Nanobody variants against the chemosensory pili system protein ChpC

The target was ChpC from Aquisalimonas, possibly a single domain of it: MPESDGAIRSLLLPLDDAYLLLPGTVVAEVVGYTTPQPPALDGAPEWLLGTVAWRGQQVPCVAFEALNGQTLGAPGTRARTVVLKALGSRSGMPYIALRTRGIPRLINVERDGIEPLDEPDALGPAVREAVLAHGEPALIPDMDYLETQTHRLLGD

The starting binder was this nanobody, numbered sequentially along its chain: QVQLQESGGGLVQAGGSLRLSCTTSGFTFGLMQLSWFRQAPGEEREFVGEIDHAGRPLRYADSVKGRFTISRDNAKNTFYLQMNSLKTEDTAVYYCARRFPKYDESVSLEAYGPWGQGTQVTVSS

In silico complex, binder last:
């Protein structure tokens, strides 16, 4: 039996107030941050930063903090664009990008390496759960919410 | 926007006590890590101490250990710096700053922000 069956290779994406915890398989690439092309939508929400060019396509770029109802800060000098695979069945949007403070950290998440973090202020609409991942405050995102909200604005 | 505001500075005699406050807005307060810094005229900002999201002090500068205590009050979105046994060399402008989550092991002032405007503490002999 492989010893890795009980651990999930994961990434901690540094946001302004906490990490975002994602399985490694969801991340397509981490690249340097460039200012997204602003959305063409009138009254676009603050969390939709726009689109970024990536591998010959335009990928929507989202500020996760603002999607979750938090105040959005300015990007730092070490900001990154993290391109995620959109796992839903929404046509025309195979990828979504997030802005981060810096380079994601690799961790292997074991079954007992995650502890619940009772922080109701962290549980906005885009967060499934707040946890301590190996002692670090982290947010488990609701990926379906992220994909659905982005598709609703750009996929119509 | 996110904002930090220090208060509670003033003039105090050596040996006295003072409590500084750092009120925050625009943050997820329960996830914040916060640091206190100070800056005397003509000097660089000096680390004073740091507190984690759970209210546990992470570290203090050697010059203030045993005399200063950092704490937090979640109901008021406020962090505190309790300063006891004050010395004339504690005279400085005191700043609070949010500590960003780590993404490398280096420590620099870029790892903090935003900063408050500062509050003056003057310790007279």
């Amino acid at each position: 039996m492989p010893e890795s069956d009980g651990a999930i290779r994961s990434l901690l994406l540094p946001l302004d107030d906490a990490y975002l915890l994602l399985p490694g398989t969801v991340v397509a690439e981490v690249v340097g941050y460039t200012t997204p092309q602003p959305p063409a939508l009138d009254g676009a929400p603050e969390w939709l930063l726009g689109t970024v060019a990536w591998r010959g396509q335009q990928v929507p770029c989202v500020a996760f903090e603002a999607l979750n109802g938090q105040t959005l800060g300015a990007p730092g000098t070490r900001a990154r664009t993290v391109v995620l695979k959109a796992l839903g069945s929404r046509s025309g949007m195979p990828y979504i990008a997030l802005r981060t403070r810096g380079i994601p950290r690799l961790i292997n998440v074991e079954r007992d390496g995650i502890e619940p973090l009772d922080e109701p202020d962290a549980l906005g609409p885009a967060v499934r759960e707040a946890v301590l991942a190996h002692g670090e405050p982290a947010l488990i995102p609701d990926m379906d919410y992220l994909e659905t909200q982005t598709h609703r604005l750009l996929g119509d | 926007q996110v904002q930090l505001q220090e208060s509670g500075g003033g003039l105090v005699q050596a040996g006295g006590s003072l409590r500084l406050s750092c009120t925050t807005s625009g943050f997820t307060f329960g996830l914040m890590q916060l640091s206190w810094f100070r800056q005397a005229p003509g000097e660089e900002r000096e680390f004073v101490g740091e507190i984690d999201h759970a209210g546990r002090p992470l570290r203090y500068a050697d010059s203030v250990k045993g005399r200063f205590t950092i704490s937090r009050d979640n109901a008021k979105n406020t962090f505190y710096l309790q300063m006891n046994s004050l010395k004339t060399e504690d005279t400085a402008v005191y700043y609070c700053a949010r500590r960003f989550p780590k993404y490398d092991e280096s420590v620099s002032l870029e790892a903090y922000g935003p900063w408050g405007q500062g509050t003056q503490v003057t310790v007279s002999s």

All structures and binding effects described here were predicted by computation, and none was measured.

The R98K and E110L form of the binder was predicted to grip the target far less tightly than the starting design, which remained the template. In CDR3, R98 had formed a salt bridge with target D17 and a hydrogen bond to the backbone of target D16, while E110 had paired with target R78 and hydrogen-bonded to target T77. The mutant could not be placed reliably. Lysine keeps the charge but lacks arginine's broad hydrogen-bonding head, and leucine cannot form a salt bridge, so either substitution could have been responsible.

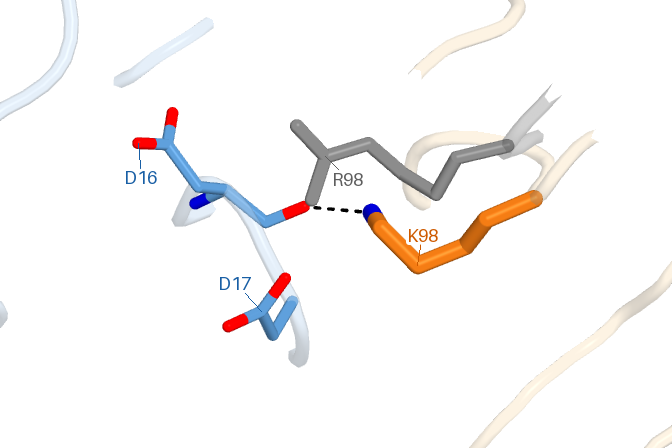
Binder substitution R98K near target D16 and D17, with the old side chain gray, the new one orange and target residues blue. Only one of the repeated predictions is pictured each time, with dashes for its possible hydrogen bonds; some don't hold up in repeat predictions, and the text doesn't count them.

Q33R with K102S was likely an improvement. Position 33, in CDR1, had no consistent target contact before or after. In CDR3, K102 had made a backbone hydrogen bond to target Y19, which serine only grazed. Binder F27 settled against target Q70, A122 and G124, while binder V2 and G26 let go of target T71 and binder T28 lost its hydrogen bond to target Q70. Neither substitution could be credited alone, and both entered the template.

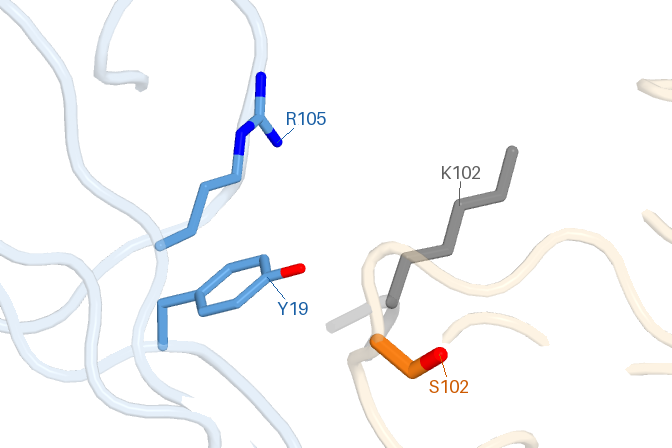
Binder substitution K102S with target Y19 and R105.

Compared with the template, the binder carrying R98Y showed a large loss of predicted affinity. Arginine had engaged target D16 and D17, whereas tyrosine left the binder without a dependable binding mode. A neutral aromatic ring was probably a poor replacement for a positive charge beside these aspartates.

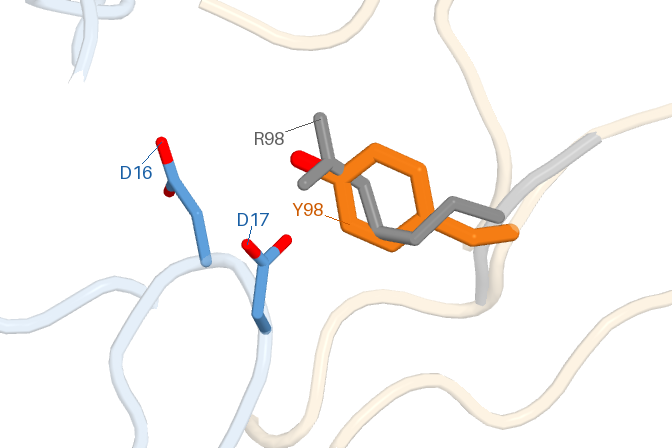
Binder substitution R98Y, overlaid on the template's pose, with target D16 and D17.

The F27M and R98L mutant was modelled as holding the target far more weakly than the template. F27, in CDR1, had rested against target G69, Q70, A122, L123 and G124, and R98 had supplied the salt bridge to target D17. No convincing complex emerged. Removing the arginine may have been enough to cause this, so the effect of methionine remained unknown.

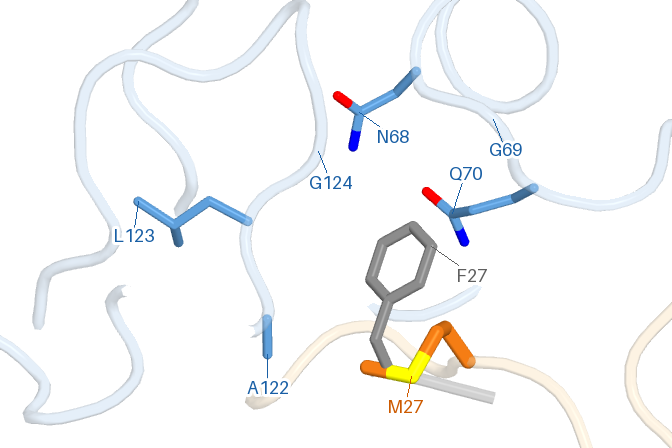
Binder substitution F27M, overlaid on the template's pose, with target N68 to Q70 and A122 to G124.

G30A was likely a wash. Glycine at this CDR1 position had only brushed target E119, and alanine's methyl group made fuller contact with it. A small nonpolar contact against a charged side chain presumably offered little, and the template kept G30.

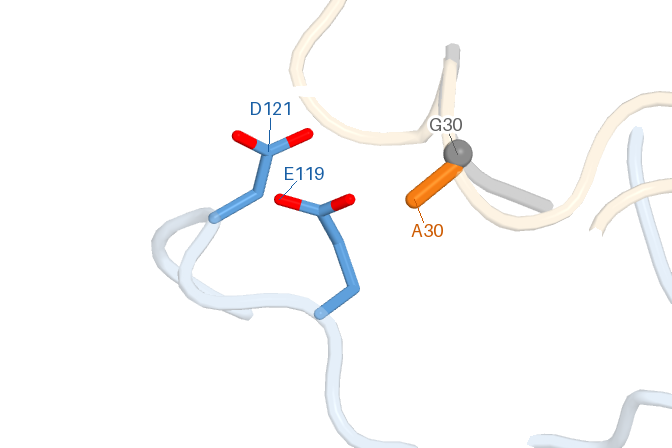
Binder substitution G30A with target E119 and D121.

Relative to the template, the binder carrying M32N and E110Y showed a steep drop in computed affinity. In CDR1, N32 kept methionine's contact with target D17 and added a hydrogen bond to its backbone. In CDR3, Y110 gave up the salt bridge to target R78 and scarcely reached target R101. Binder F27 also lost contact with target Q70, A122 and G124. The missing charge pair was a plausible cause, though it was not tested alone.

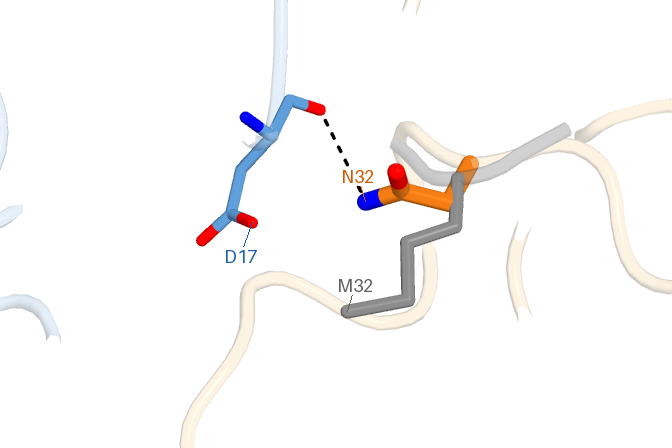
Binder substitution M32N with target D17.

The T28D and F100V form was expected to bind much less tightly than the template. T28, in CDR1, had hydrogen-bonded to target D17, and F100, in CDR3, had lain against target D16 and R101. The mutant's position on the target was uncertain. Aspartate may have been repelled by target D17, and valine may have been too small to stand in for the ring, but the effects could not be separated.

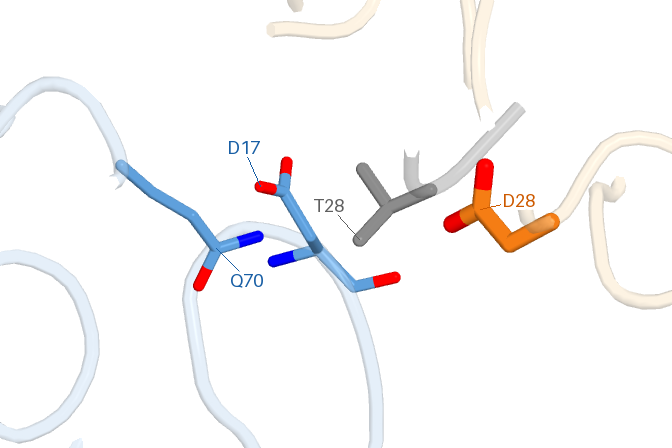
Binder substitution T28D with target D17 and Q70.

H53S was likely a major setback. The histidine, in CDR2, had leaned on L132 and P137 in the target's strands, and with serine there was no trustworthy model of the complex. Serine was probably too short to cover this nonpolar patch.

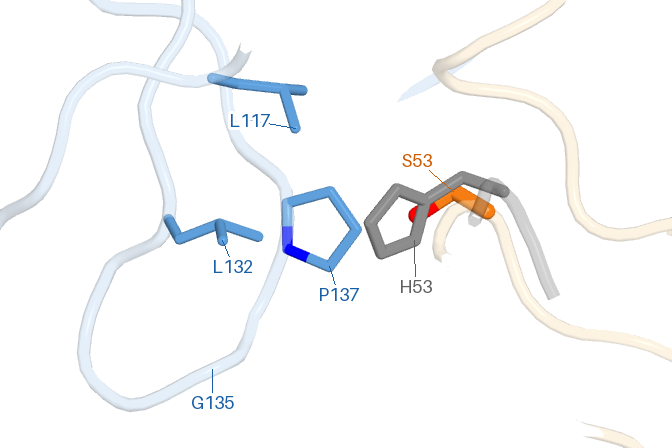
Binder substitution H53S with target L117, L132, G135 and P137.

Against the template, the binder carrying P101N and S102T in CDR3 showed a large predicted loss of affinity. P101 had fitted against target D17, A18 and Y19. Asparagine still met target Y19 and made hydrogen bonds to the backbone of target D16 and A18, while T102, like serine, made only glancing contact. Among other shifts, binder T28 traded its hydrogen bond to target D17 for one to target Q70. The new bonds did not rescue the mutant, perhaps because proline's rigid ring had held the loop in shape.

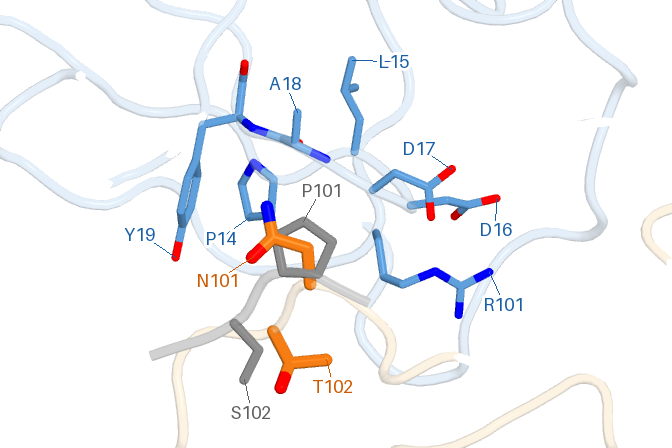
Binder substitutions P101N and S102T with target P14 to Y19 and R101.

The A111Y form of the binder was predicted to grip the target more tightly and became the template. Alanine at this CDR3 position had made no lasting contact, and tyrosine just reached target R78. Binder L31 lost contact with target L139, and binder R98 lost its hydrogen bond to the backbone of target D16. These contacts did not explain the gain.

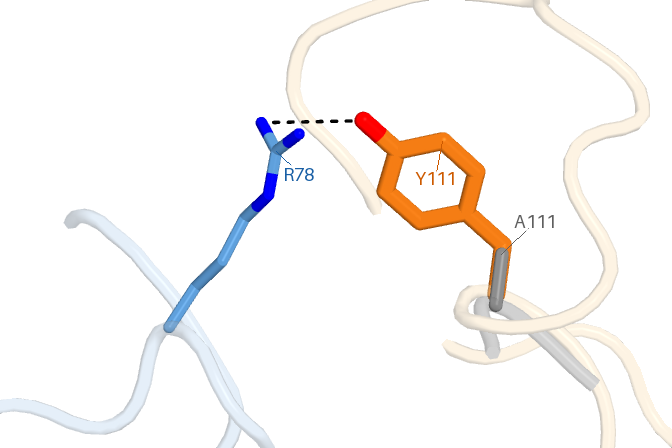
Binder substitution A111Y with target R78.

F27Y with F100S was likely a step backward. Binder F27 had touched target G69, Q70 and A122, of which tyrosine kept only Q70. Binder S100 stayed against target D16 and R101 and added hydrogen bonds to both. Elsewhere, binder Y103 and E110 gained contacts with target R78 and R101, respectively, and binder M32 left target D17. The added polar bonds apparently did not make up for the phenylalanine packing, although the cost could not be assigned to either position.

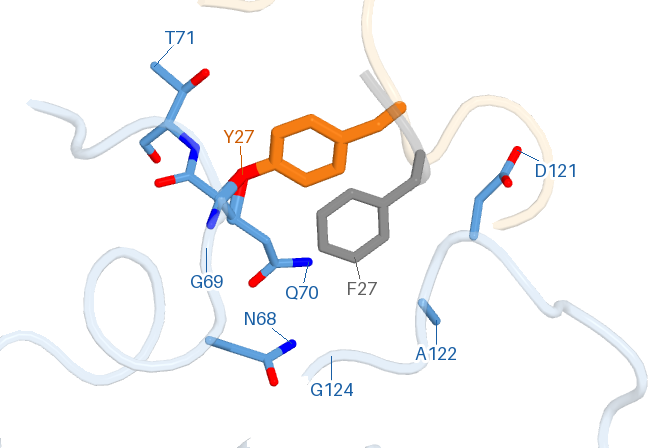
Binder substitution F27Y with target N68 to T71, D121, A122 and G124.

In comparison with the template, the binder carrying H53D and P101L showed far lower modelled affinity. H53 had covered target L132 and P137, and P101 had sat against target D17, A18 and Y19. The mutant had no well-defined placement. It put a charge where the binder had met a nonpolar patch and also removed a constraint on CDR3, either of which could have been costly.

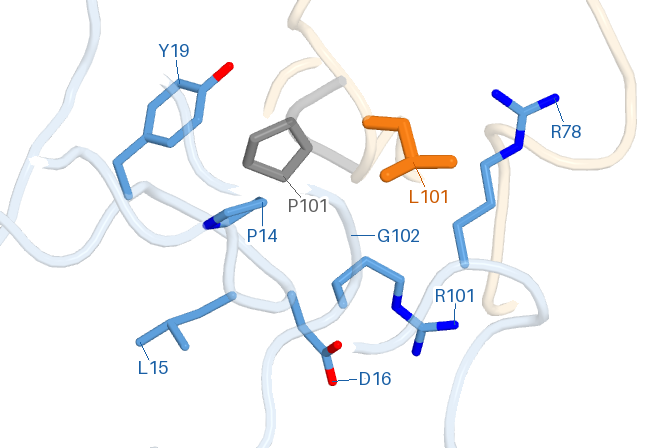
Binder substitution P101L, overlaid on the template's pose, with target P14 to D16, Y19, R78, R101 and G102.

The M32Y and P101V mutant was computed to hold the target much less firmly than the template. Y32 kept the contact with target D17 and hydrogen-bonded to its backbone, while V101 retained target A18 and Y19 but lost D17. The binder shifted on the target, and its F27 came away from target G69, Q70 and A122. Extra bulk at position 32 or the loss of proline might have caused the movement.

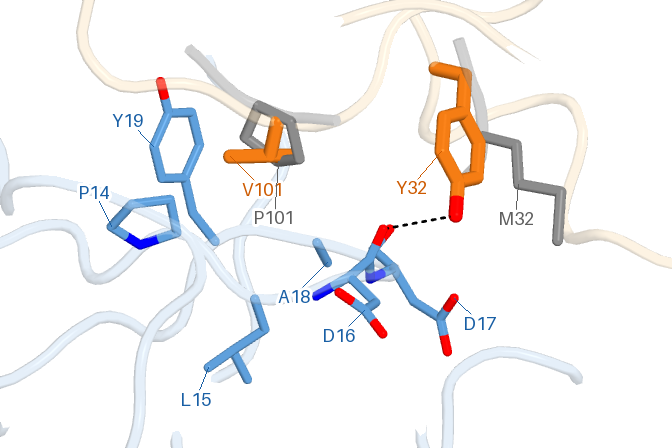
Binder substitutions P101V and M32Y with target P14 to Y19.

F100H was likely a setback. Histidine preserved the contacts with target D16 and R101 and added hydrogen bonds to both. Binder T28 gained contact with target E119, and binder E110 a backbone hydrogen bond to target R101, but T28 lost its bond to target D17 and binder F27 left target G69 and A122. As with serine earlier, the result suggested that this position was better served by a nonpolar ring than by extra hydrogen bonds.

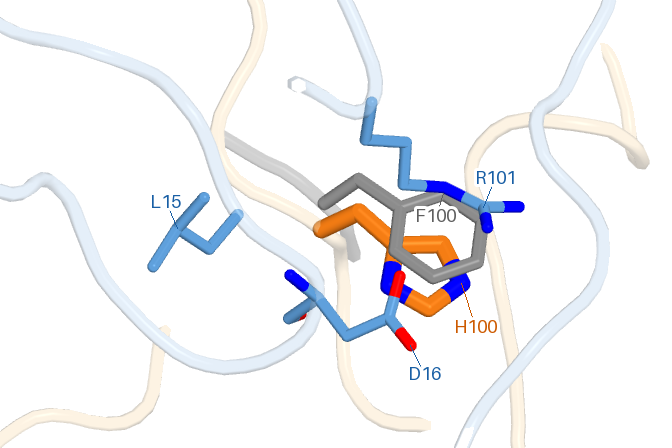
Binder substitution F100H with target L15, D16 and R101.

Next to the template, the binder carrying R98L alone showed a large fall in expected affinity. Arginine had lain against target D16 and paired with target D17, and the leucine mutant could not be positioned with any certainty. Leucine was thus damaging even without F27M, probably because a hydrocarbon side chain offered this acidic loop neither charge nor hydrogen bonds.

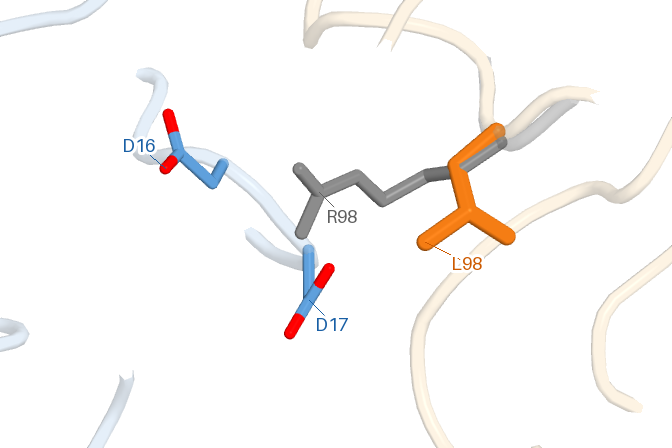
Binder substitution R98L, overlaid on the template's pose, with target D16 and D17.

The M32L and Y103H form was predicted to grip the target about as tightly as the template and was not carried forward. Leucine touched target D17 as methionine had, and histidine in CDR3 took over tyrosine's contact with target R105. Binder T28 and R98 gained hydrogen bonds to target D17 and D16, respectively, while binder F27 lost its packing. Both substitutions seemed tolerated, though opposing effects could have cancelled.

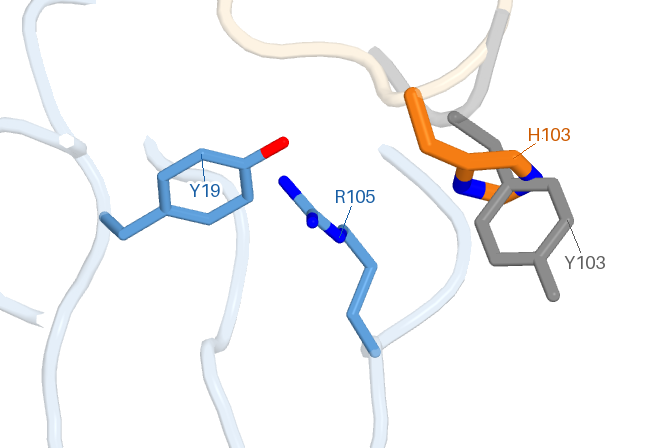
Binder substitution Y103H with target Y19 and R105.

H53S, now made on the template containing Y111, was again likely a severe setback. Histidine had still been resting on target L132 and P137, and serine once more gave no reliable arrangement of the complex. The agreement between backgrounds strengthened the inference that this patch needed more side chain than serine provided.

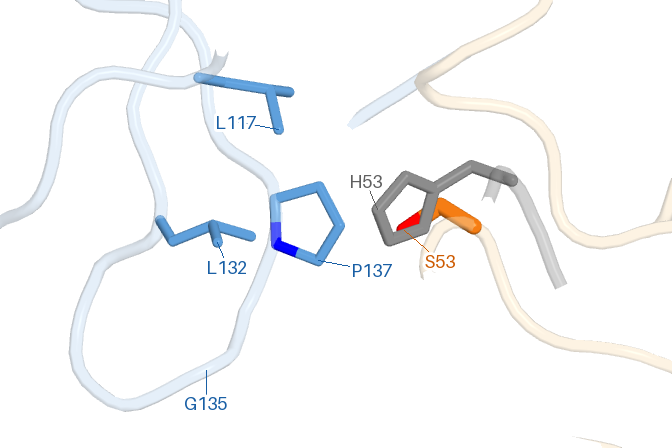
Binder substitution H53S beside target L117, L132, G135 and P137.

Compared with the template, the binder carrying M32V showed a gain in predicted affinity, and the substitution was kept. Valine lay against target D17, as methionine had. Binder T28 gained a backbone hydrogen bond to target D17 and a contact with target E119, and binder V2 returned to target T71, while binder F27 withdrew from target G69, Q70 and A122. The shorter, branched side chain may have let CDR1 settle more favorably around the aspartate.

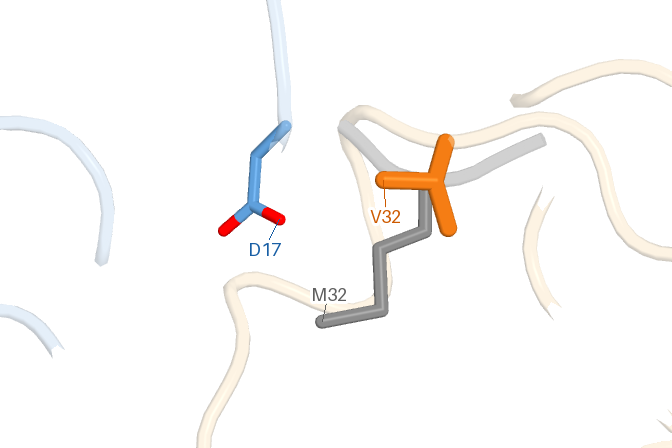
Binder substitution M32V with target D17.

The best design overall carried M32V, Q33R, K102S and A111Y and was predicted to bind far better than the starting design, with a confidently modelled interface. Its sequence was: QVQLQESGGGLVQAGGSLRLSCTTSGFTFGLVRLSWFRQAPGEEREFVGEIDHAGRPLRYADSVKGRFTISRDNAKNTFYLQMNSLKTEDTAVYYCARRFPSYDESVSLEYYGPWGQGTQVTVSS

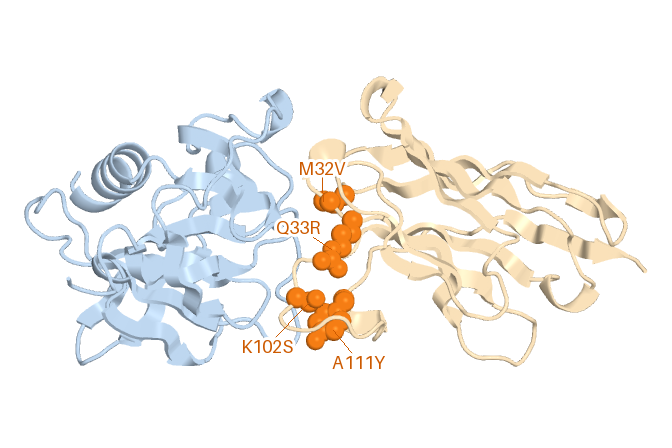
The whole final complex, with the target pale blue, the binder pale orange and the side chains that differ from the start as orange spheres.

Taken together, the predictions favored a binder built around the target's acidic loop at D16 and D17. In the best design, binder R98 formed a salt bridge with target D17, binder T28 hydrogen-bonded to it, and binder L31 and V32 lay against it. Beside them, the models preferred a nonpolar ring at binder position 100, against target D16 and R101, and proline at binder position 101, along the target stretch from P14 to Y19, although that proline was only ever replaced alongside another substitution. Binder H53 covered target L132 and P137, and compact valine was preferred over methionine at position 32.

Toward the edges, the favored design paired binder E110 with target R78 and binder R33 with target E136, and had serine at position 102, but none of these was tested alone. Tyrosine at binder position 111 helped for reasons the contacts left open. The predictions argued against replacing binder R98, shrinking H53 or making F100 polar and, less directly, against removing P101 or E110 or placing an acid at position 28. They also gave no reason to pursue hydrogen bonds for their own sake, since several mutants gained them and were still expected to bind more weakly.